# Mutating a minibinder against a DNA repair methyltransferase

The target was methylated-DNA--protein-cysteine methyltransferase from Alteromonadaceae, possibly a single domain of it.

Target sequence: MIKSNDFVEYLDSKFGTLEVSADQVGITAIRFVDDQVKLPNKSVFTQQAVAQLDEYFAGKRTHFNLSLNPKGTDFQHQVWRQLVTIGYGKTCSYAAIAKAINNPKAVRAVGAANGRNPLTIVVPCHRVIGSNGKLTGYAWGTSIKAGLLELEKSVV

Starting binder sequence: MEKMTEKDEEELEKMILKIAREYKKNGLSEEFSKLLKEFFEKFGKFGNWHILAQLVSKIFALQ

The predicted pose of the binder on its target:
């Protein structure tokens, strides 16, 4: 049996431990974890992602250059691809994303897809906020979301 | 994943520059969204995340 996600690496950050997973094509998942439940098995993809994430947390990187291979529906991919166009230190509303993907009525579905982003930080779901400017949701909690946004503001 | 010809690469670069200029001028405008849709329709056969990485790199180089 051949598994598509054979590579995994962990990165400690001030917001918690990140698990970085990859297959033979690229990065498939980046998520916060409580425990390192998998035996690390590095690839060039996980090494590049960990190095770039380390630079991001140090305030030295504003965009990522990685091979990405997330799983998802066509709609989810449409949303996630749109998210990477939100610049470092910038924010965008859920409604603006829905409009940008030419589906302006799909605001709740955009929110759901944003929350199911498999590649936290690298696909910047933390940069999507409510129209009133409130941090209304994030898969990893609003405290981490606020911290990431604050980090991005401190690099001027 | 389909292999790009030299003509495909020239057309991709031209489209990337057009989109990146629109982004610099108007941000996430309706024209940007239209161009981005066309971009994936035309070049997505070469790998959506791959071509997106090239576009994003150019967008942030022009900022």
């Amino acid at each position: 049996m051949i598994k598509s996600n054979d590579f995994v690496e962990y990165l400690d950050s001030k917001f918690g431990t990140l698990e970085v997973s990859a297959d033979q094509v690229g990065i498939t998942a980046i998520r916060f974890v409580d425990d390192q439940v998998k035996l690390p098995n590095k690839s060039v993809f996980t090494q590049q992602a960990v190095a770039q994430l380390d630079e991001y947390f140090a305030g030295k990187r504003t965009h990522f250059n990685l091979s990405l291979n997330p799983k998802g529906t066509d709609f989810q991919h449409q949303v996630w691809r749109q998210l990477v166009t939100i610049g470092y230190g910038k924010t965008c509303s859920y409604a603006a994303i829905a409009k940008a993907i030419n589906n302006p009525k799909a605001v709740r579905a955009v929110g759901a897809a944003n929350g199911r982003n498999p590649l936290t930080i690298v696909v910047p779901c933390h940069r999507v906020i409510g129209s009133n400017g409130k941090l209304t949701g994030y898969a990893w909690g609003t405290s981490i979301k606020a911290g990431l946004l604050e980090l991005e503001k401190s690099v001027v | 994943m389909e292999k790009m010809t030299e003509k495909d690469e020239e057309e991709l670069e031209k489209m990337i520059l057009k989109i990146a200029r629109e982004y610099k001028k108007n941000g996430l405008s309706e024209e940007f969204s239209k161009l981005l849709k066309e971009f994936f329709e035309k070049f997505g056969k070469f790998g959506n995340w791959h071509i997106l990485a090239q576009l994003v790199s150019k967008i942030f180089a022009l900022q």

All structures and changes in binding were predicted by computer, and none was measured in the lab.

## Helices 2 and 3

Trial 1 made K37R in binder helix 2, and the predicted effect was positive. Lys37 had only grazed the target's Asn102, whereas Arg37 lay against Ile101 and Asn102 and hydrogen-bonded to the backbone of Ala100. Arginine's longer reach and broad guanidinium group probably suited this site. Although binder Tyr23 lost its hydrogen bond to the target's Thr85 backbone, the variant became the incumbent, the design on which further mutations were made.

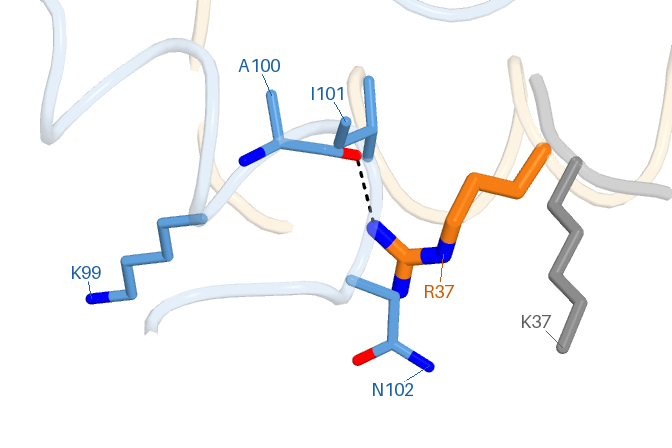
K37R is shown near target Ala100, Ile101 and Asn102, with the old side chain gray, the new one orange and target residues blue. Dashes in these pictures mark polar contacts in a single prediction; a bond that most other predictions lack is treated as absent in the text.

Trial 2, E30K/N48L/F60Q, was predicted to be strongly deleterious. Binder Glu30 had formed a salt bridge with target Lys99, while Asn48 had met target Arg81, and Phe60 target His63 and Gly87. The variant could not be placed reliably, so repulsion between the new lysine and Lys99 remained a conjecture.

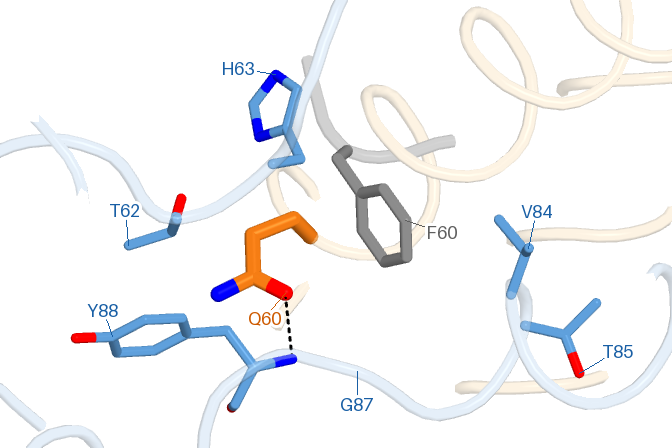
F60Q is shown with target His63, Gly87 and Tyr88.

With E30Q/L36R/L52A in trial 3, the modelled interface deteriorated sharply. No trustworthy arrangement emerged. The mutations removed the charge facing target Lys99, put arginine where Leu36 had brushed target Gln82 and Thr85, and shortened the leucine resting on target Arg81 and Val84. Any of these could have mattered.

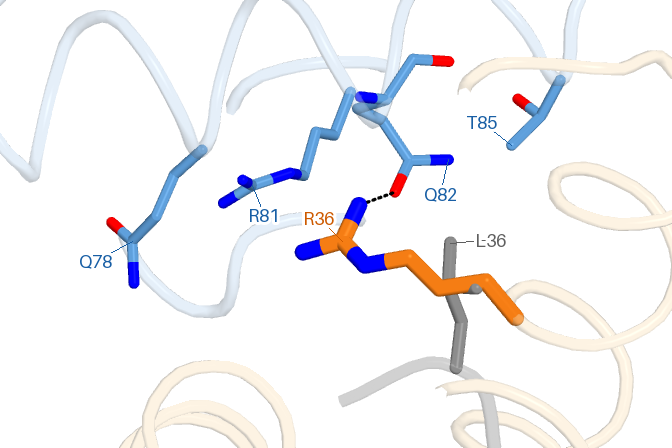
L36R is shown with target Arg81, Gln82 and Thr85.

Trial 4 introduced E30I/R37K/V56A, with a large negative predicted effect. The binder's position became uncertain. Besides undoing K37R, the variant gave up the acidic partner of target Lys99 and trimmed a side chain that had touched target Val84, so several losses may have added up.

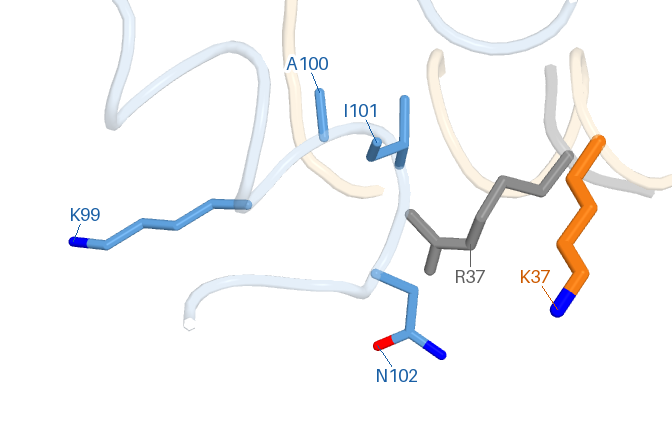
R37K is shown beside target Ala100, Ile101 and Asn102.

## Around the target's Arg81 and His63

In trial 5, F40D/F60Y made the modelled interface deteriorate greatly. Binder Phe40 had lain against target Arg81, and Asp40 formed a salt bridge with it instead. Binder Tyr60 hydrogen-bonded to the target backbone at Thr62 and Tyr88. New polar contacts were therefore not enough, perhaps because a salt bridge must repay the cost of shedding water and, here, of losing aromatic packing.

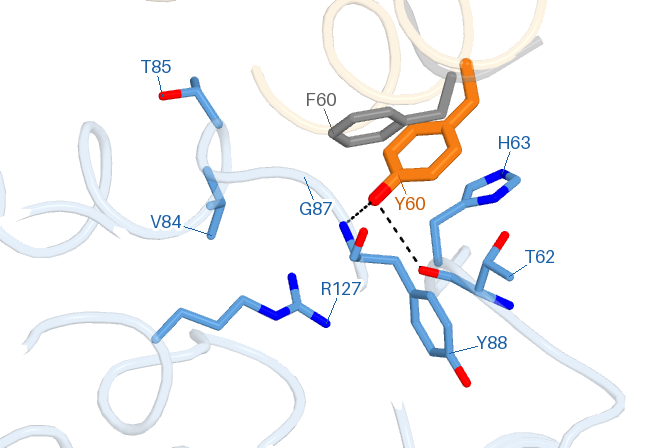
F60Y is shown with target Thr62, His63 and Tyr88.

The predicted effect of R37F/F60N, trial 6, was strongly negative. Binder Phe37 found no stable partner and could not donate arginine's hydrogen bond, while Asn60 kept target His63 but lost Gly87. Binder Tyr23 regained its hydrogen bond, but the Glu30 salt bridge disappeared, as did the contact of Leu28 with target Thr85.

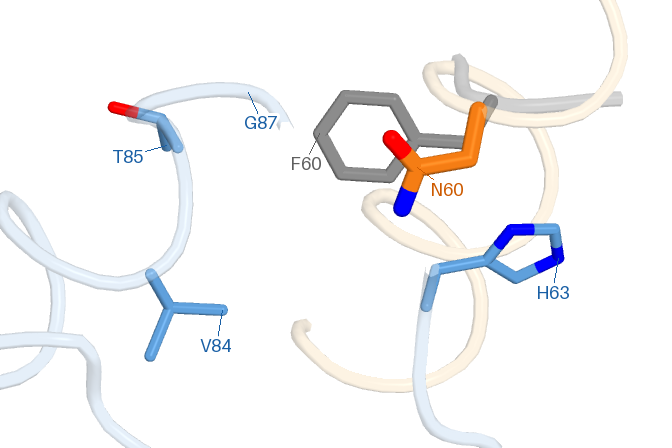
F60N is shown near target His63 and Gly87.

Trial 7 tested L52F alone, and it was predicted to be neutral. Like leucine, the ring rested on target Arg81 and Val84, suggesting room for a somewhat larger hydrophobic group. Binder Tyr23 recovered its hydrogen bond, while Trp49 lost contact with target Val123. The incumbent kept Leu52.

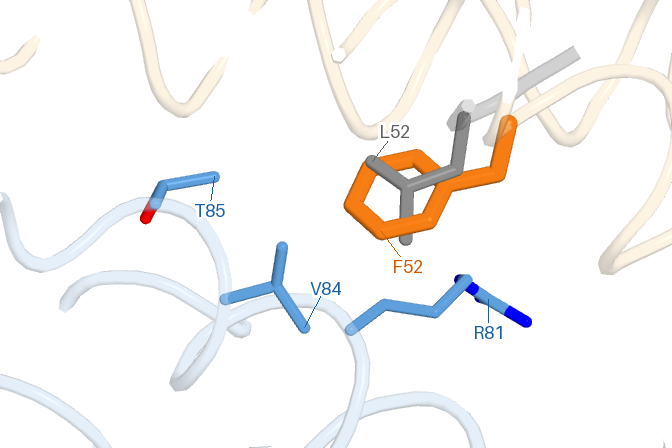
L52F is shown with target Arg81, Val84 and Thr85.

Y23L/S33N/F40T, in trial 8, was predicted to be highly deleterious. Binder Tyr23 had skimmed target Thr85 and Gly87, Ser33 had met target Ala100, and Phe40 had leaned on target Arg81. Losing the ring at position 40 was one plausible cause, but there was no dependable complex to inspect.

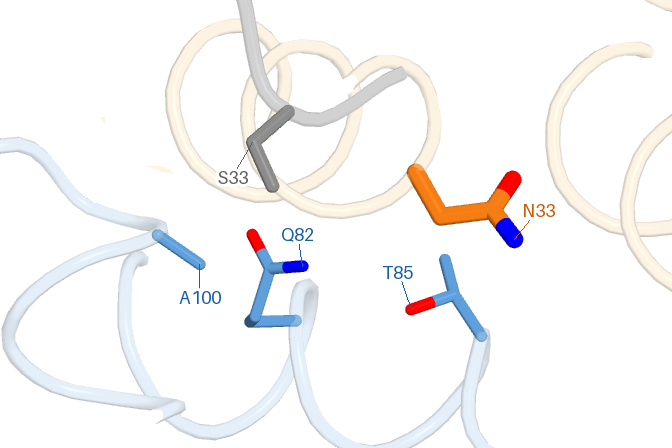
S33N is shown near target Gln82, Thr85 and Ala100, with the variant laid onto the earlier design's pose.

Trial 9 combined F32H/F40M/L52V, and the modelled interface deteriorated markedly. Binder His32 and Met40 kept their predecessors' target partners, Thr85 and Arg81, but the shorter Val52 no longer reached target Val84. On the binder, Tyr23 and Ser33 gained hydrogen bonds, while the Arg37 hydrogen bond, Glu30 salt bridge and Leu28 packing were lost. Poorer hydrophobic filling may have contributed.

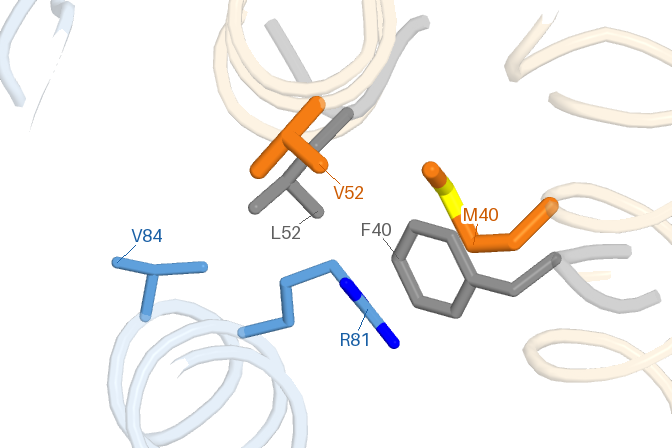
L52V and F40M are shown with target Arg81 and Val84.

For Y23M/F40Y in trial 10, the predicted effect was negative. Binder Met23 still grazed target Thr85, though no longer Gly87, and Tyr40 lay against target Arg81 as phenylalanine had. Such similar contacts did not explain the decline.

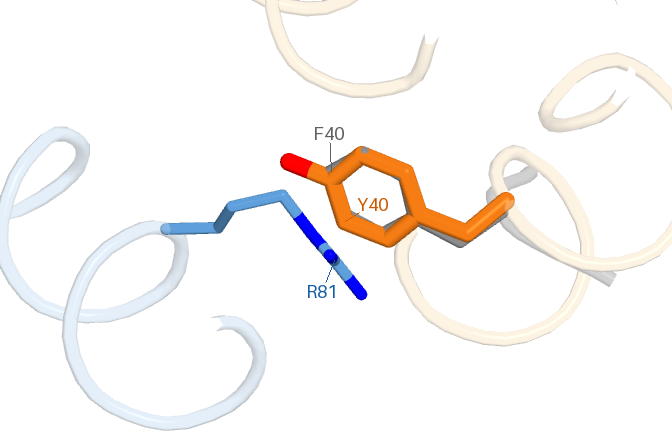
F40Y is shown beside target Arg81.

Trial 11, A53P, left the modelled interface about as good as before. Binder Ala53 had been in marginal contact with target Leu66, and proline added only a light touch on Asn65. Binder Asn48 gained a hydrogen bond to target Arg81, and Phe60 reached target Thr85. Proline's tendency to strain helices may have offset these gains, and it was not kept.

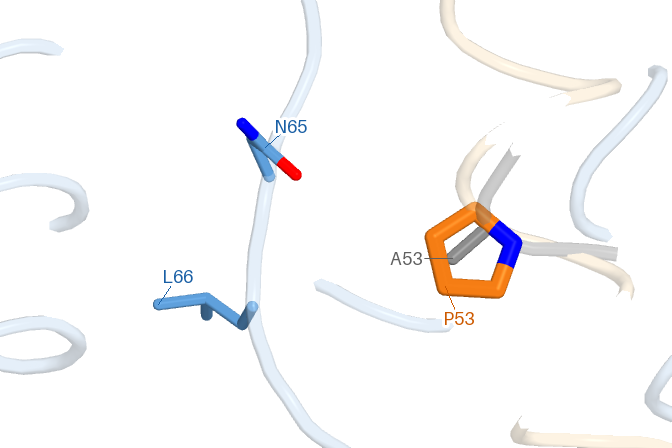
A53P is shown with target Asn65 and Leu66.

## The binder loop and the target's Gln82

Trial 12 brought L28R/F60Y, and the modelled interface improved. In the binder loop, Leu28 had simply rested on target Thr85, whereas Arg28 also hydrogen-bonded to target Gln82 and Thr85 and touched Ile86. Binder Tyr60 stayed against target His63 and bonded to the Tyr88 backbone, presumably through its hydroxyl, and the hydrogen bond from binder Tyr23 returned.

Both mutations entered the incumbent, and neither could be credited alone. Since F60Y was acceptable here, F40D became the likelier culprit in trial 5.

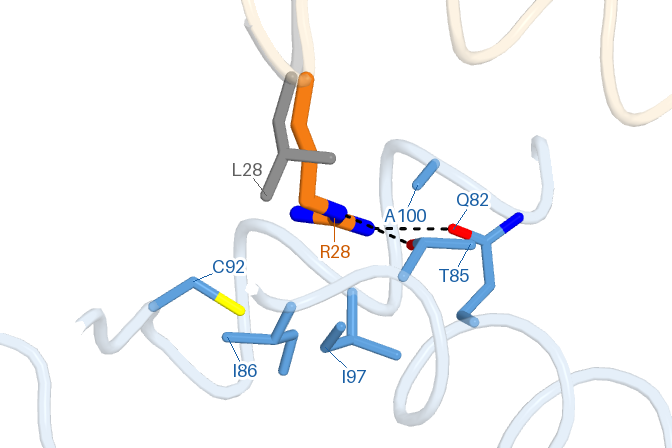
L28R is shown with target Gln82, Thr85 and Ile86.

Trial 13, R28T/S33N/N48A, was predicted to be beneficial. Binder Thr28 kept contact with target Thr85 but lost arginine's hydrogen bonds. Binder Asn33, whose amide reaches farther than serine's hydroxyl, now bonded to target Gln82 while still touching Ala100. Ala48 stayed against target Arg81 and may have steadied binder helix 3, since alanine favors helices.

Binder Tyr23 lost its hydrogen bond and Trp49 its packing against target His77, so contacts alone did not readily explain the gain. All three mutations were carried forward.

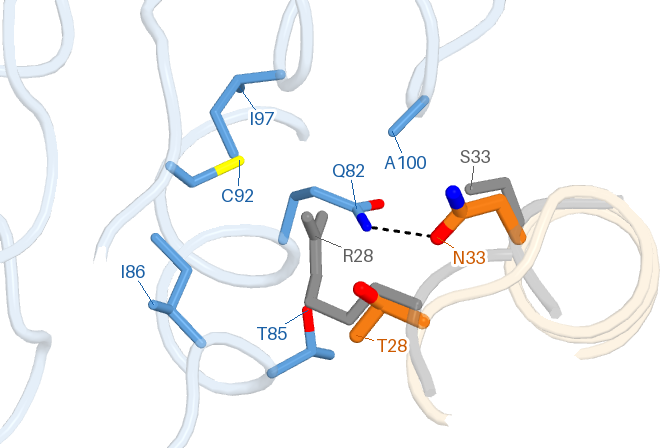
R28T and S33N are shown with target Gln82, Thr85 and Ala100.

N33L/F40D/A48P followed in trial 14, with a strongly negative predicted effect. No binding position could be assigned with confidence. Binder Leu33 had no side-chain group to hydrogen-bond with target Gln82, Asp40 again removed the ring beside target Arg81, and Pro48 might have disturbed its helix.

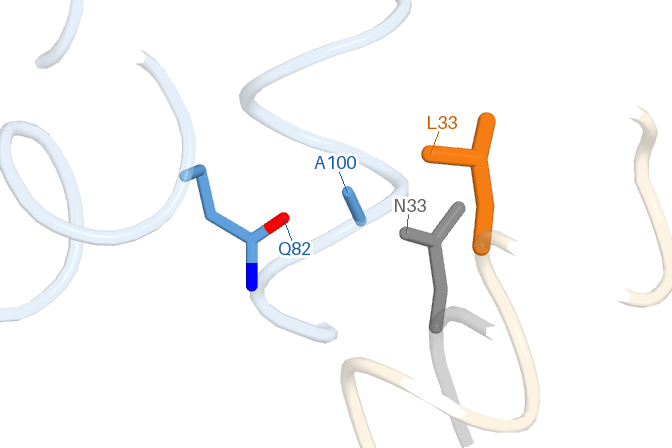
N33L is shown near target Gln82 and Ala100.

## Along the target's helix from Trp80 to Thr85

Under L52W/Y60Q in trial 15, the modelled interface deteriorated severely. Binder Trp52 touched target Val84 and Thr85 but not Arg81, and Gln60 remained against target His63. Binder Ala48 also lost target Arg81, and Trp49 traded packing on target Val123 for His77. Tryptophan may have been too bulky where phenylalanine had fitted, although the loss of the Tyr60 ring could also have mattered.

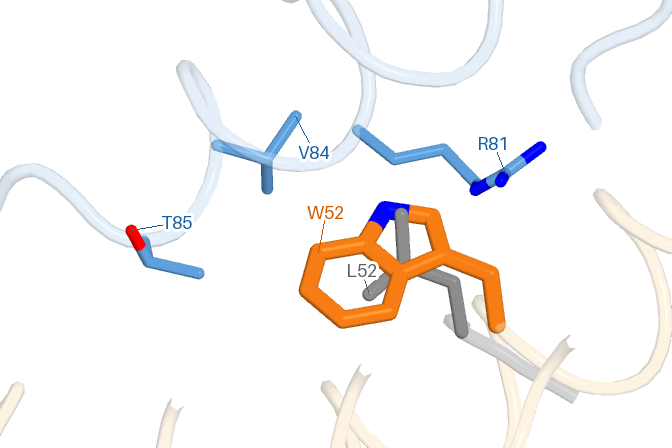
L52W is shown with target Arg81, Val84 and Thr85.

Trial 16 made L36Q/F40D/A53M and was predicted to be very deleterious. Binder Gln36 and Asp40 engaged target Arg81 through a hydrogen bond and a salt bridge, and Met53 reached target Leu68, Trp80 and Arg81. However, the binder shifted. Its Phe32 left target Thr85, its Ala48 left Arg81, and its Trp49 left Leu68 while gaining contacts with Asp74 and His77. The new contacts apparently came at the expense of a better arrangement.

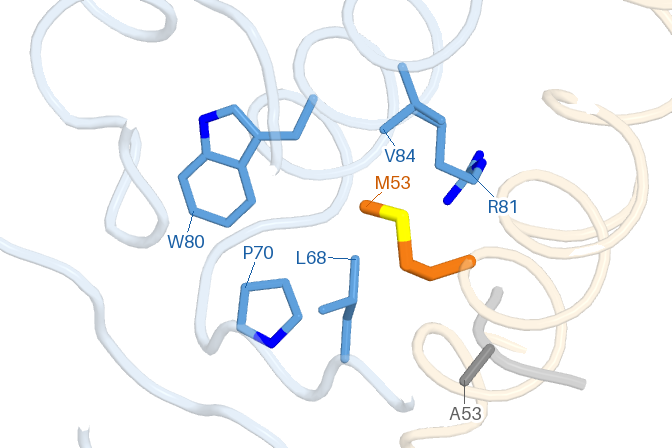
A53M is shown with target Leu68, Trp80 and Arg81, with the old binder laid onto the new pose.

In trial 17, Y23M alone had an essentially neutral predicted effect. Both side chains only skimmed target Thr85, and binder Thr28 lost its contact there. The incumbent was retained. This result pointed to F40Y as the likelier problem in trial 10, although the surrounding sequence had since changed.

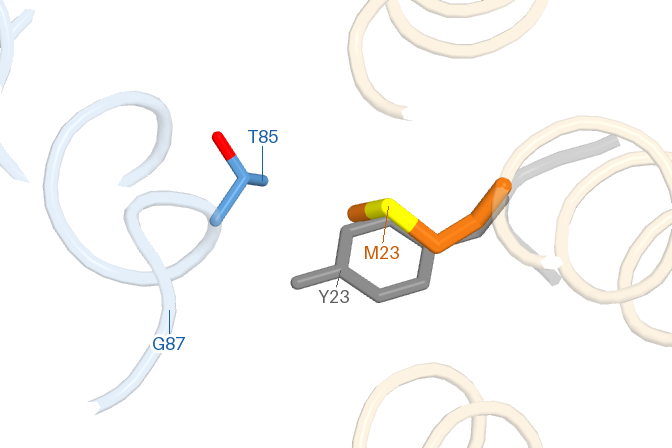
Y23M is shown near target Thr85 and Gly87.

## The whole interface

The best design came from trial 13 and carried L28T/S33N/K37R/N48A/F60Y relative to the start. Its modelled interface was greatly improved and was predicted with confidence.

Final binder sequence: MEKMTEKDEEELEKMILKIAREYKKNGTSEEFNKLLREFFEKFGKFGAWHILAQLVSKIYALQ

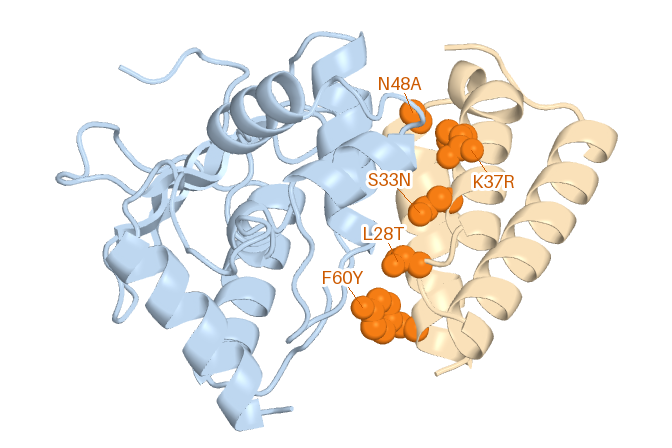
The final complex is shown with the target pale blue, the binder pale orange and side chains that differ from the start as orange spheres.

The predictions favored a hydrophobic center, with binder Phe40, Ala48 and Leu52 around target Arg81, Leu52 also on target Val84, and Phe32 and Thr28 on target Thr85. Binder Trp49 lay among target Leu68, Pro70, Trp80, Arg81 and Val123 and hydrogen-bonded to His77. It was never mutated, so its importance was inferred from contacts alone.

Around that center, the predictions favored hydrogen-bonding side chains. Binder Arg37, reaching the target's Ala100 backbone, was the only gain isolated by a single mutation. Asn33 beside target Gln82 and Tyr60 against target His63 arrived in combinations, and the tyrosine's backbone hydrogen bond did not persist in the final model. Binder position 52 accepted leucine or phenylalanine, and positions 23 and 53 each tolerated a substitution.

The predictions disfavored variants that replaced binder Phe40, even with an aspartate able to pair with target Arg81. They also disfavored those that put a small residue or tryptophan at position 52, removed the ring at position 60, or replaced Glu30. Each of these changes came with other mutations, so they are best treated as risks to avoid whose individual costs remain unknown.